The target is a toxin protein from Alphaproteobacteria, and the starting binder is a nanobody.

Target sequence: MRRLDFARAALADLDAIYRHSLTEFGEAQADHYAGMIDAAFQLLAEFPEAGVLVPDRVDGLRRRNVGAHAILYQALTNRVRIVRLLHQRMDPNRHL
Starting nanobody sequence: QVQLQESGGGLVQAGGSLRLSCAASGGTSSIRLMAWFRQAPGKAREFAAGISVKTGSTDYEDSVKGRFTISRDNAKNTMYLQMNSLKPEDTAVYYCAANTSVVNVVTSAPENYNYWGKGTQVTVSS

Folding the sequences together gives this model.
């Protein structure tokens, strides 16, 4: 199992997702959704190649969907680096 | 705003035990993760153990697994590190760290923690 680290932008994405969920659906649903995302991070730490490679990149960026969002991450030698969380309809190459 | 204060460090012989405490104050309701990092002389600060405030799940650096136990008393906003079977290589300054971003999975990257204590010295003699 590889260790997780988070880019600053990924932490900001998580805060924005939670704040939006809290405003629109209340605390119980926001916490549930955050839990789904947390479980997806743990899956990637155990199975770093579970996401698909993002096309047209040389940096090894991978994508794994969770709920309405995509986790953009790199499977590095000794860690999984979470780069961004973007809404699924967003093009990763336009928002990185 | 969040302030962290470590205690419980000291000198102990190899094979001995110590219990570190980290009391959190100020803005503590925003804390999502707490962790212990340690720094030996001339080395980088390294992750030792972490705990998710919300889920209670824990993670440990491989060299301390089975010897150290992290725990938290939510009512007191205090995190503990029980250190057993101490070795001279455990000698370091131990730092309490906290993260207030909305992430509930323990991370070992020091840059993912935005509040830090001043540290407490642990010295293990042979």
């Amino acid at each position: 199992m590889r260790r997780l680290d988070f880019a600053r932008a990924a932490l900001a994405d998580l805060d924005a997702i939670y704040r939006h969920s809290l405003t629109e659906f209340g605390e119980a649903q926001a916490d549930h959704y955050a839990g789904m995302i947390d479980a997806a991070f743990q899956l990637l730490a155990e199975f770093p190649e579970a996401g698909v490679l993002v096309p047209d990149r040389v940096d090894g960026l991978r994508r794994r969907n969770v709920g309405a969002h995509a986790i953009l991450y790199q499977a590095l030698t000794n860690r999984v680096r979470i780069v961004r969380l973007l809404h699924q309809r967003m093009d990763p190459n336009r928002h990185l | 705003q969040v302030q962290l204060q470590e205690s419980g460090g000291g000198l102990v012989q190899a094979g001995g035990s110590l219990r570190l405490s980290c009391a959190a104050s100020g803005g503590t309701s925003s804390i999502r993760l707490m962790a212990w990092f340690r720094q030996a002389p001339g080395k980088a600060r390294e992750f030792a153990a972490g705990i998710s405030v919300k889920t209670g799940s824990t993670d440990y650096e491989d060299s301390v697994k089975g010897r150290f136990t992290i725990s938290r008393d939510n009512a007191k906003n205090t995190m503990y590190l029980q250190m057993n079977s101490l070795k001279p290589e455990d000698t370091a300054v131990y730092y309490c760290a906290a993260n207030t971003s909305v992430v509930n999975v323990v991370t070992s990257a020091p840059e993912n923690y935005n509040y830090w204590g001043k540290g407490t010295q642990v010295t293990v003699s042979s």

Every effect reported here rests on how a structure prediction model scored the interface, so structures and outcomes alike were computed, not measured.

## Alanine 109 to serine

We began in CDR3, the long third loop of the nanobody, counting residues sequentially along the chain. The first variant carried one substitution, alanine 109 to serine. In the starting design, Ala109 packed against Asp5 of the target.

With this substitution, the binder was predicted to bind the target just as strongly. The working design therefore stayed as it was, with alanine at 109. Ser109 still packed against the target's Asp5, and two contacts to the target's Arg3 appeared elsewhere: a salt bridge from the binder's Asp59 and a backbone hydrogen bond from its Tyr60. One small side chain had replaced another, which may be why so little changed.

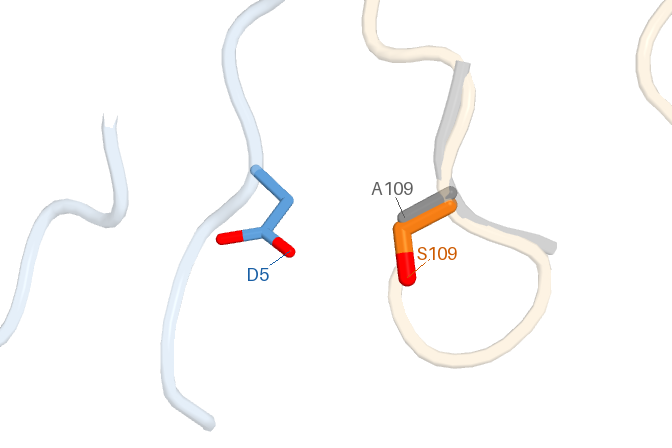
Alanine 109 to serine beside the target's Asp5, with the old side chain in gray, the new one in orange and the target in blue. Each close-up shows one of several predicted models, with close polar atoms joined by dashes; a bond that most other predictions lack is treated as absent in the text.

## Asparagine 99 to tyrosine, serine 108 to tyrosine

The next variant placed two tyrosines in CDR3: asparagine 99 to tyrosine and serine 108 to tyrosine. Both old residues sat at the edge of the contact. Asn99 only grazed the target's Leu11, and Ser108 made slight contact with Arg3 and Leu4.

After this pair, the binder showed a predicted loss in affinity relative to the working design, which was kept. Both tyrosines did find partners, Tyr99 on Leu11 and Tyr108 on Arg3 and Leu4. The binder's Tyr60 and Asp62 also gained contacts to Arg3, and its Ser101 gained a hydrogen bond to Asp15. But Ser101 no longer packed on Leu11, and Val102 lost both its backbone hydrogen bond to Asp15 and its packing there. Those losses may have outweighed the gains, though the pair doesn't tell us which tyrosine was responsible.

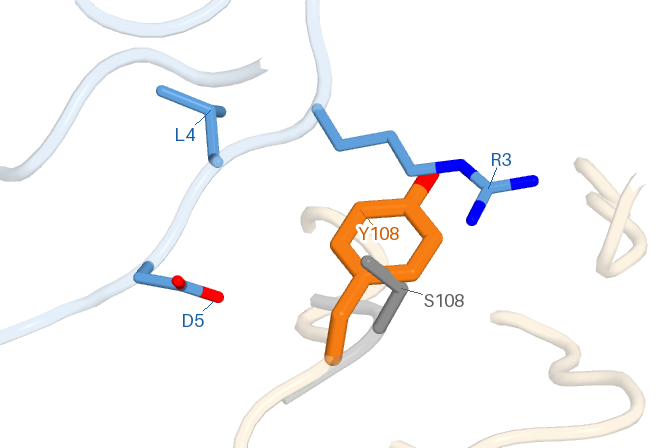
Serine 108 to tyrosine, near the target's Arg3, Leu4 and Asp5.

## Serine 101 to arginine, asparagine 104 to isoleucine

Next came serine 101 to arginine with asparagine 104 to isoleucine. In the working design, Ser101 packed on the target's Leu11, while Asn104 packed on Asp38 and hydrogen-bonded to it.

Modelled binding was evaluated for the two together, and they hurt it badly. The working design was retained. The model could no longer place this binder on the target with confidence, so there were no new contacts to interpret. One plausible factor is that isoleucine, being hydrophobic, was a poor match for the charged Asp38. The share due to arginine remained unknown.

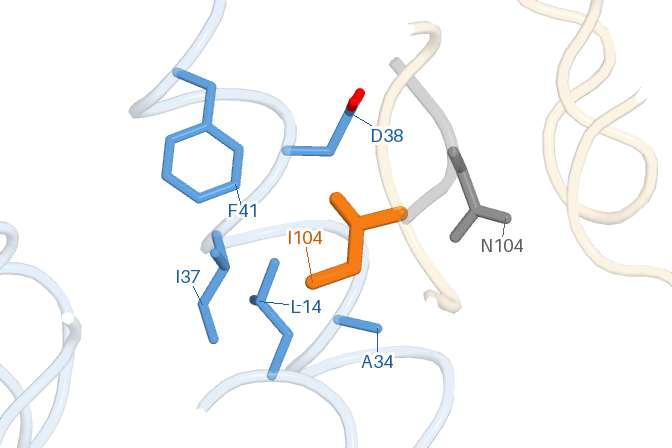
Asparagine 104 to isoleucine, among the target's Leu14, Ala34, Ile37, Asp38 and Phe41.

## Valine 103 to tyrosine, asparagine 112 to lysine

This variant combined valine 103 to tyrosine with asparagine 112 to lysine. Both old residues met the target's Phe6. Val103 packed on it, and Asn112 packed there too while its side chain hydrogen-bonded to the Phe6 backbone.

With both substitutions adopted, the target was predicted to be held far more weakly, and neither was carried forward. Again the binding pose was too uncertain to read. Tyrosine is much larger than valine, so it may not have fitted where valine had, but lysine could equally have done the damage.

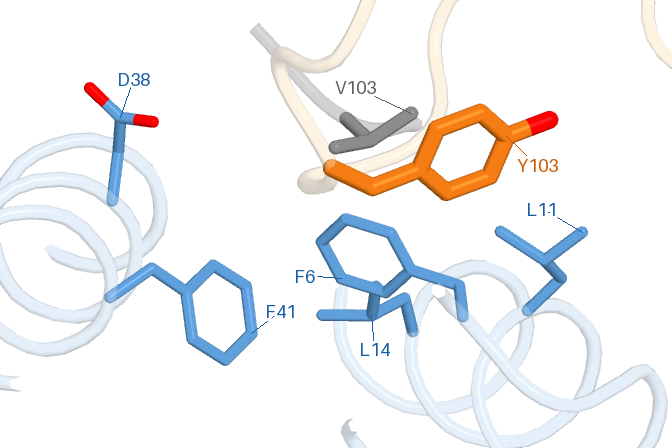
Valine 103 to tyrosine, near the target's Phe6, Leu11, Leu14, Asp38 and Phe41.

## Asparagine 104 to phenylalanine, asparagine 112 to glutamine

Two positions we had already visited came back together, as asparagine 104 to phenylalanine and asparagine 112 to glutamine. Asn104 still had its hydrogen bond and packing at the target's Asp38, and Asn112 its hydrogen bond to the backbone of Phe6.

Edited this way, the binder was predicted to bind the target much less strongly, so the working design stood. No trustworthy arrangement of the two proteins emerged. As with isoleucine, a hydrophobic side chain had been set beside the charged Asp38, which may have contributed. Glutamine keeps asparagine's amide but is longer, and its separate effect could not be judged.

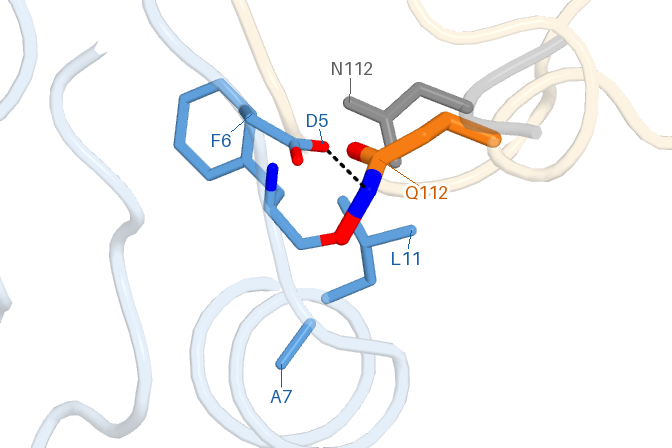
Asparagine 112 to glutamine, near the target's Asp5, Phe6, Ala7 and Leu11.

## Valine 105 to threonine, threonine 107 to histidine

We then moved along the loop to valine 105 to threonine and threonine 107 to histidine. Val105 had one of the broadest footprints in the interface, packing on the target's Leu4, Asp38, Phe41 and Gln42. Thr107 packed on Phe6, and its side chain hydrogen-bonded to the backbone of Leu4.

After these substitutions, the binder showed a large predicted loss in affinity against the working design, which went on unchanged. The predicted interface was not reliable enough to show what replaced the old contacts. Threonine is close to valine in size but more polar, so it was perhaps less at home against Leu4 and Phe41. The histidine may have mattered as well.

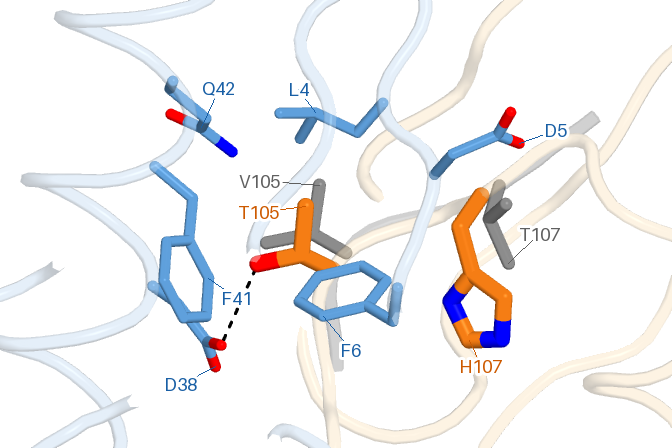
Valine 105 to threonine and threonine 107 to histidine, near the target's Leu4, Asp5, Phe6, Asp38, Phe41 and Gln42.

## Serine 101 to threonine, valine 103 to isoleucine

The next pair was conservative: serine 101 to threonine and valine 103 to isoleucine. Ser101 packed on the target's Leu11, and Val103 on Phe6.

Computed binding was evaluated for this pair, which hurt it, though the model still gave a readable interface. We kept the working design. Ile103 packed on Phe6 and reached Leu11 as well, but Thr101 made only slight contact with Leu11, and the neighboring Val102 lost its backbone hydrogen bond to Asp15. That lost bond may account for part of the decline.

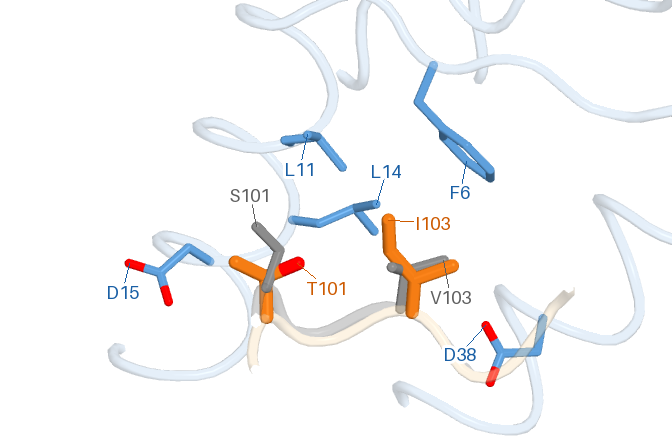
Serine 101 to threonine and valine 103 to isoleucine, near the target's Phe6, Leu11, Leu14, Asp15 and Asp38.

## Serine 101 to phenylalanine

Position 101 was then changed alone, serine 101 to phenylalanine. The old residue was the same small serine, packed on the target's Leu11.

With this substitution adopted, the target was predicted to be held more tightly. Phenylalanine 101 was carried forward into a new working design. Phe101 packed on Leu11, and the binder's Asp59 and Tyr60 picked up a salt bridge and a backbone hydrogen bond to Arg3. The likely reason is that a large aromatic ring offers the hydrophobic Leu11 more surface than serine can. Since nothing else was altered, the predicted gain belongs to this substitution.

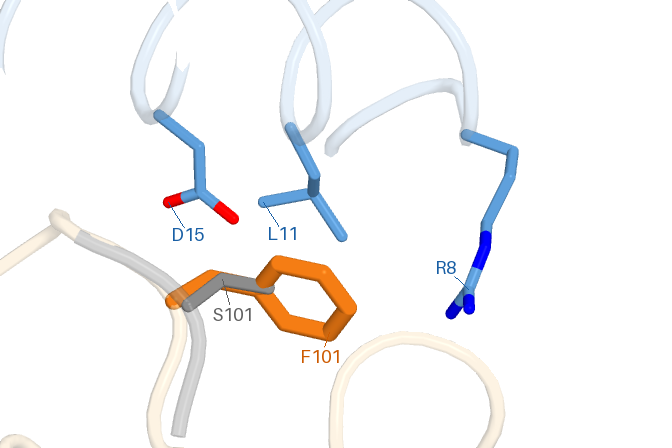
Serine 101 to phenylalanine, near the target's Arg8, Leu11 and Asp15.

## Phenylalanine 101 to aspartate, tyrosine 113 to tryptophan

From the new working design, we looked at phenylalanine 101 to aspartate with tyrosine 113 to tryptophan. Phe101 packed on the target's Leu11, while Tyr113 had no steady contact with the target.

Edited by this pair, the binder was predicted to bind the target far less strongly, and Phe101 and Tyr113 both stayed. The pose was lost to uncertainty. Aspartate is charged and lacks the aromatic ring, so it probably suited Leu11 poorly, though tryptophan was not tested separately.

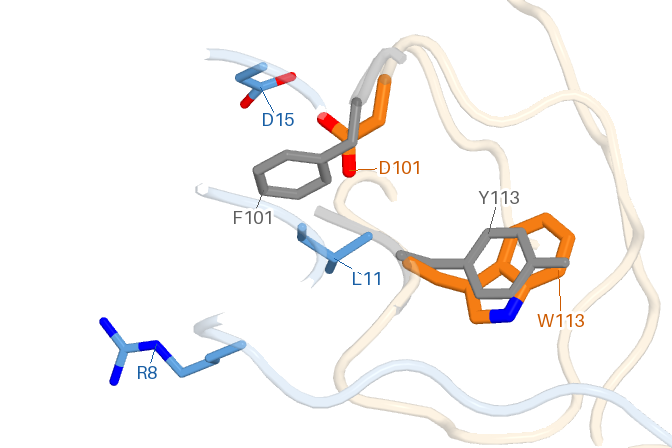
Phenylalanine 101 to aspartate and tyrosine 113 to tryptophan, near the target's Arg8, Leu11 and Asp15.

## Phenylalanine 101 to proline, asparagine 104 to aspartate

The following variant joined phenylalanine 101 to proline with asparagine 104 to aspartate. Phe101 packed on the target's Leu11. Asn104 now bonded to Asp38 through both its backbone and its side chain, and packed on it too.

After the two changes, the binder showed a steep predicted loss in affinity relative to the working design, which was left alone. No dependable contacts could be read. Proline gives up the aromatic surface facing Leu11, a possible cause, while aspartate brought a negative charge toward the negative Asp38. The pair could not separate the two.

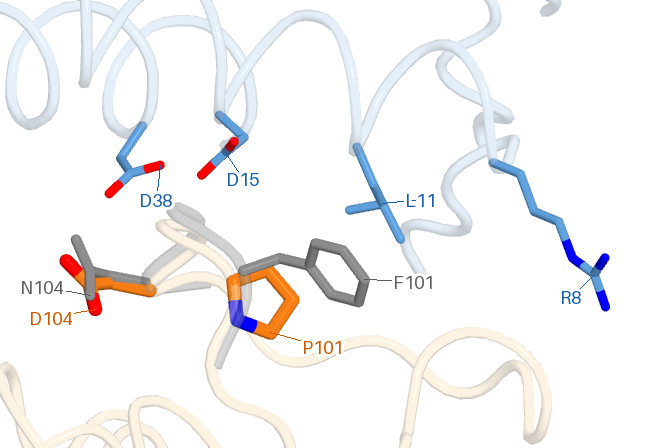
Phenylalanine 101 to proline and asparagine 104 to aspartate, near the target's Arg8, Leu11, Asp15 and Asp38.

## Alanine 109 to serine, with phenylalanine at 101

We returned to alanine 109 to serine, this time in the working design with Phe101. Ala109 again packed on the target's Asp5.

Predicted binding was evaluated for this substitution, which neither helped nor hurt it. Alanine was kept. Ser109 packed on Asp5 and this time hydrogen-bonded to it, as its hydroxyl group allows. Why the extra bond brought no predicted gain is not clear from the contacts.

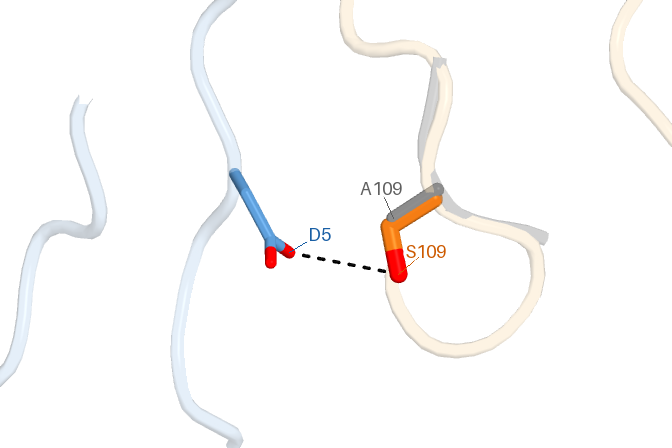
Alanine 109 to serine beside the target's Asp5, in the design carrying Phe101.

## Arginine 32 to glutamine, phenylalanine 101 to aspartate

Here a CDR1 substitution, arginine 32 to glutamine, accompanied phenylalanine 101 to aspartate. Arg32 made only slight contact with the target's Tyr18, whereas Phe101 packed on Leu11.

With both in place, the target was predicted to be held much more weakly, and the working design remained. The model gave no placement we could trust. Aspartate at 101 had now appeared in two sharply weakened variants, consistent with a poor match to Leu11, but it had a different companion each time and was never tested alone.

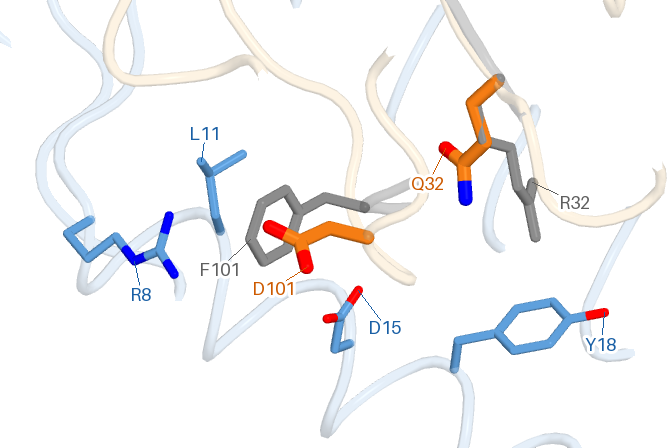
Arginine 32 to glutamine and phenylalanine 101 to aspartate, laid onto the earlier design's pose near the target's Arg8, Leu11, Asp15 and Tyr18.

## Phenylalanine 101 to isoleucine, threonine 107 to valine

This variant kept position 101 hydrophobic, with phenylalanine 101 to isoleucine, and added threonine 107 to valine. Phe101 packed on the target's Leu11. Thr107 packed on Phe6 and hydrogen-bonded through its side chain to the Leu4 backbone.

Edited in this way, the binder was predicted to bind far less strongly, so neither substitution was taken up. Its pose, too, was unreliable. Valine lacks the hydroxyl that threonine used for its hydrogen bond, which may have counted, but the loss of the ring at 101 is an equally open explanation.

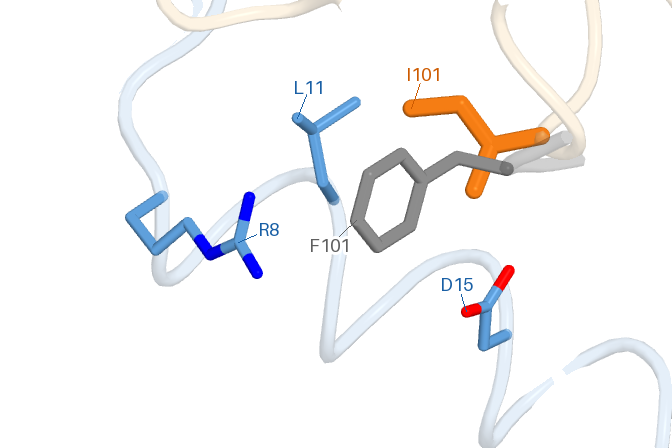
Phenylalanine 101 to isoleucine, laid onto the earlier design's pose near the target's Arg8, Leu11 and Asp15.

## Valine 106 to isoleucine, serine 108 to tyrosine

Tyrosine at 108 came back with a new partner: valine 106 to isoleucine and serine 108 to tyrosine. Val106 barely met the target's Leu4, and Ser108 had only light contact with Arg3 and Leu4.

After this pair, the binder showed a predicted gain in affinity over the working design, and both substitutions were carried forward. Ile106 touched Leu4 as lightly as valine had. Tyr108 packed on Arg3 and made a backbone hydrogen bond to Asp5, while the salt bridge from the binder's Asp59 to Arg3 disappeared. An aromatic ring can pack well against arginine, so Tyr108 is the likelier contributor, though the pair leaves that unproven.

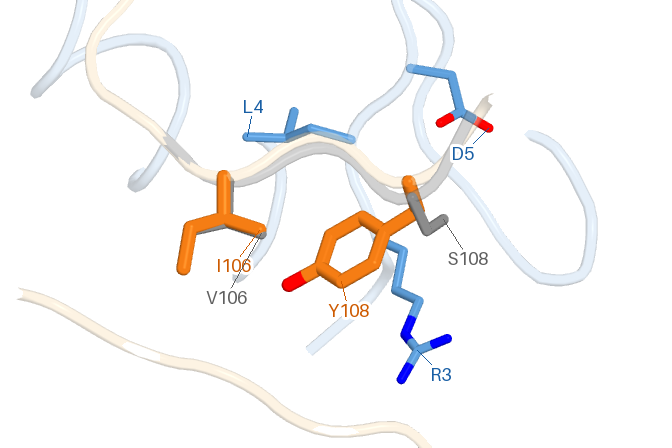
Valine 106 to isoleucine and serine 108 to tyrosine, near the target's Arg3, Leu4 and Asp5.

## Asparagine 104 to aspartate, alanine 109 to valine

Next, asparagine 104 to aspartate was combined with alanine 109 to valine. Asn104 bonded to the target's Asp38 through backbone and side chain. Ala109 packed on Asp5 and made a backbone hydrogen bond to it.

Computed binding was evaluated for the pair, which helped it, and both substitutions entered the working design. Asp104 kept the backbone hydrogen bond to Asp38, but now held a like charge close to it. Val109 packed on Asp5 without the earlier backbone bond. These contacts don't explain the gain, and neither substitution can claim it.

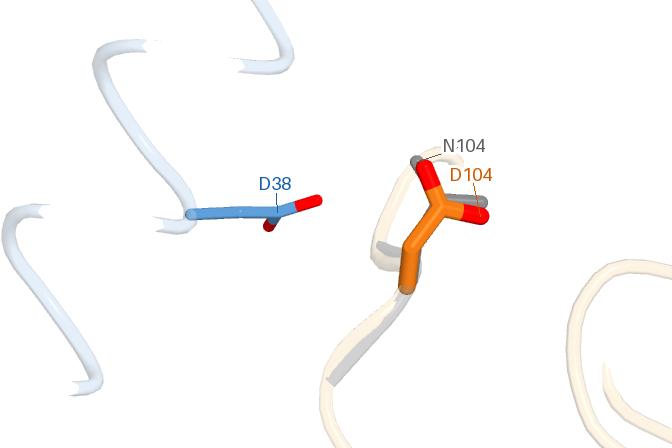
Asparagine 104 to aspartate beside the target's Asp38.

## Valine 103 to alanine, valine 105 to lysine

The last variant changed two valines, valine 103 to alanine and valine 105 to lysine. Val103 packed on the target's Phe6. Val105 packed on Leu4, Phe6, Asp38, Phe41 and Gln42.

With these adopted, the target was predicted to be held far more weakly, and the working design kept both valines. No confident interface remained to examine. Lysine's charge was probably a poor match for Leu4, Phe6 and Phe41, even with Asp38 nearby, and alanine's smaller side chain may have added to the loss.

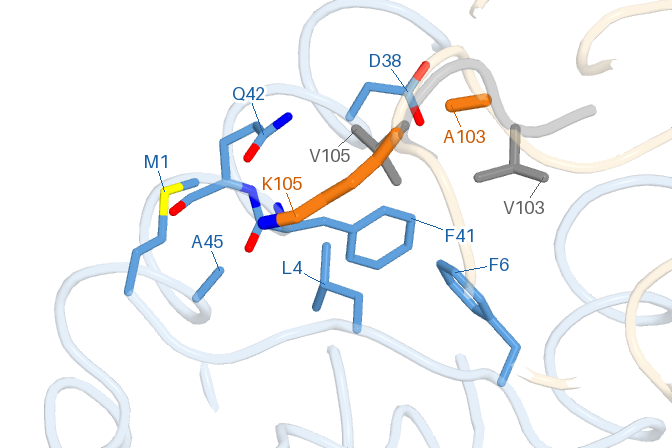
Valine 103 to alanine and valine 105 to lysine, laid onto the earlier design's pose near the target's Met1, Leu4, Phe6, Asp38, Phe41, Gln42 and Ala45.

## The final design

The best design overall was the one carrying Phe101, Asp104, Ile106, Tyr108 and Val109. It was predicted to bind far more strongly than the starting nanobody.

Final nanobody sequence: QVQLQESGGGLVQAGGSLRLSCAASGGTSSIRLMAWFRQAPGKAREFAAGISVKTGSTDYEDSVKGRFTISRDNAKNTMYLQMNSLKPEDTAVYYCAANTFVVDVITYVPENYNYWGKGTQVTVSS

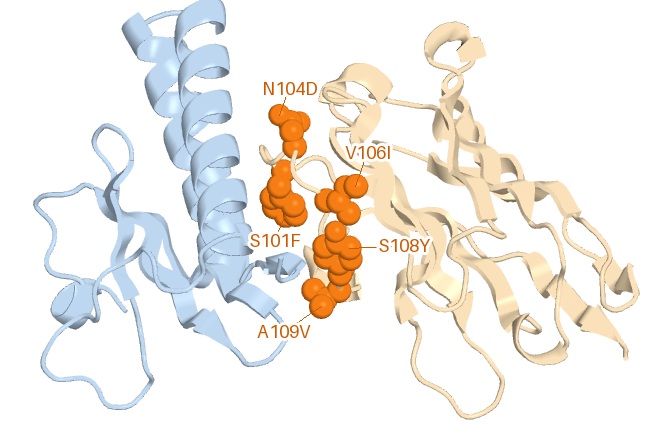
The whole final complex, with the target in pale blue, the binder in pale orange and the side chains that differ from the start as orange spheres.

## What this target wants from a binder

The predictions favor a CDR3 that lays hydrophobic side chains on the target's Leu4, Phe6, Leu11 and Phe41, with polar contacts around them. Position 101 has the clearest lesson: a large aromatic residue facing Leu11 helped on its own, while every variant that replaced it fell sharply, always with a second change present. Positions 103 and 105 favor valine. Larger, smaller, polar or charged replacements there all came in weakened pairs, so avoiding them is sensible but not proven residue by residue.

At 104, isoleucine and phenylalanine appeared only in sharply weakened pairs. Aspartate appeared in one weakened pair and one improved pair, so its value seems to depend on its surroundings. Asparagine at 112 and threonine at 107 are best kept, since each change there accompanied a large predicted loss. Tyrosine at 108 looks useful against Arg3, but only in the right company. Position 109 tolerated serine, and valine there was part of an improved pair.

Around the loop, Asp59 and Glu61 can form salt bridges with Arg3, and the backbone of Val102 can bond to Asp15. The predictions favor leaving those residues in place while the loop is tuned.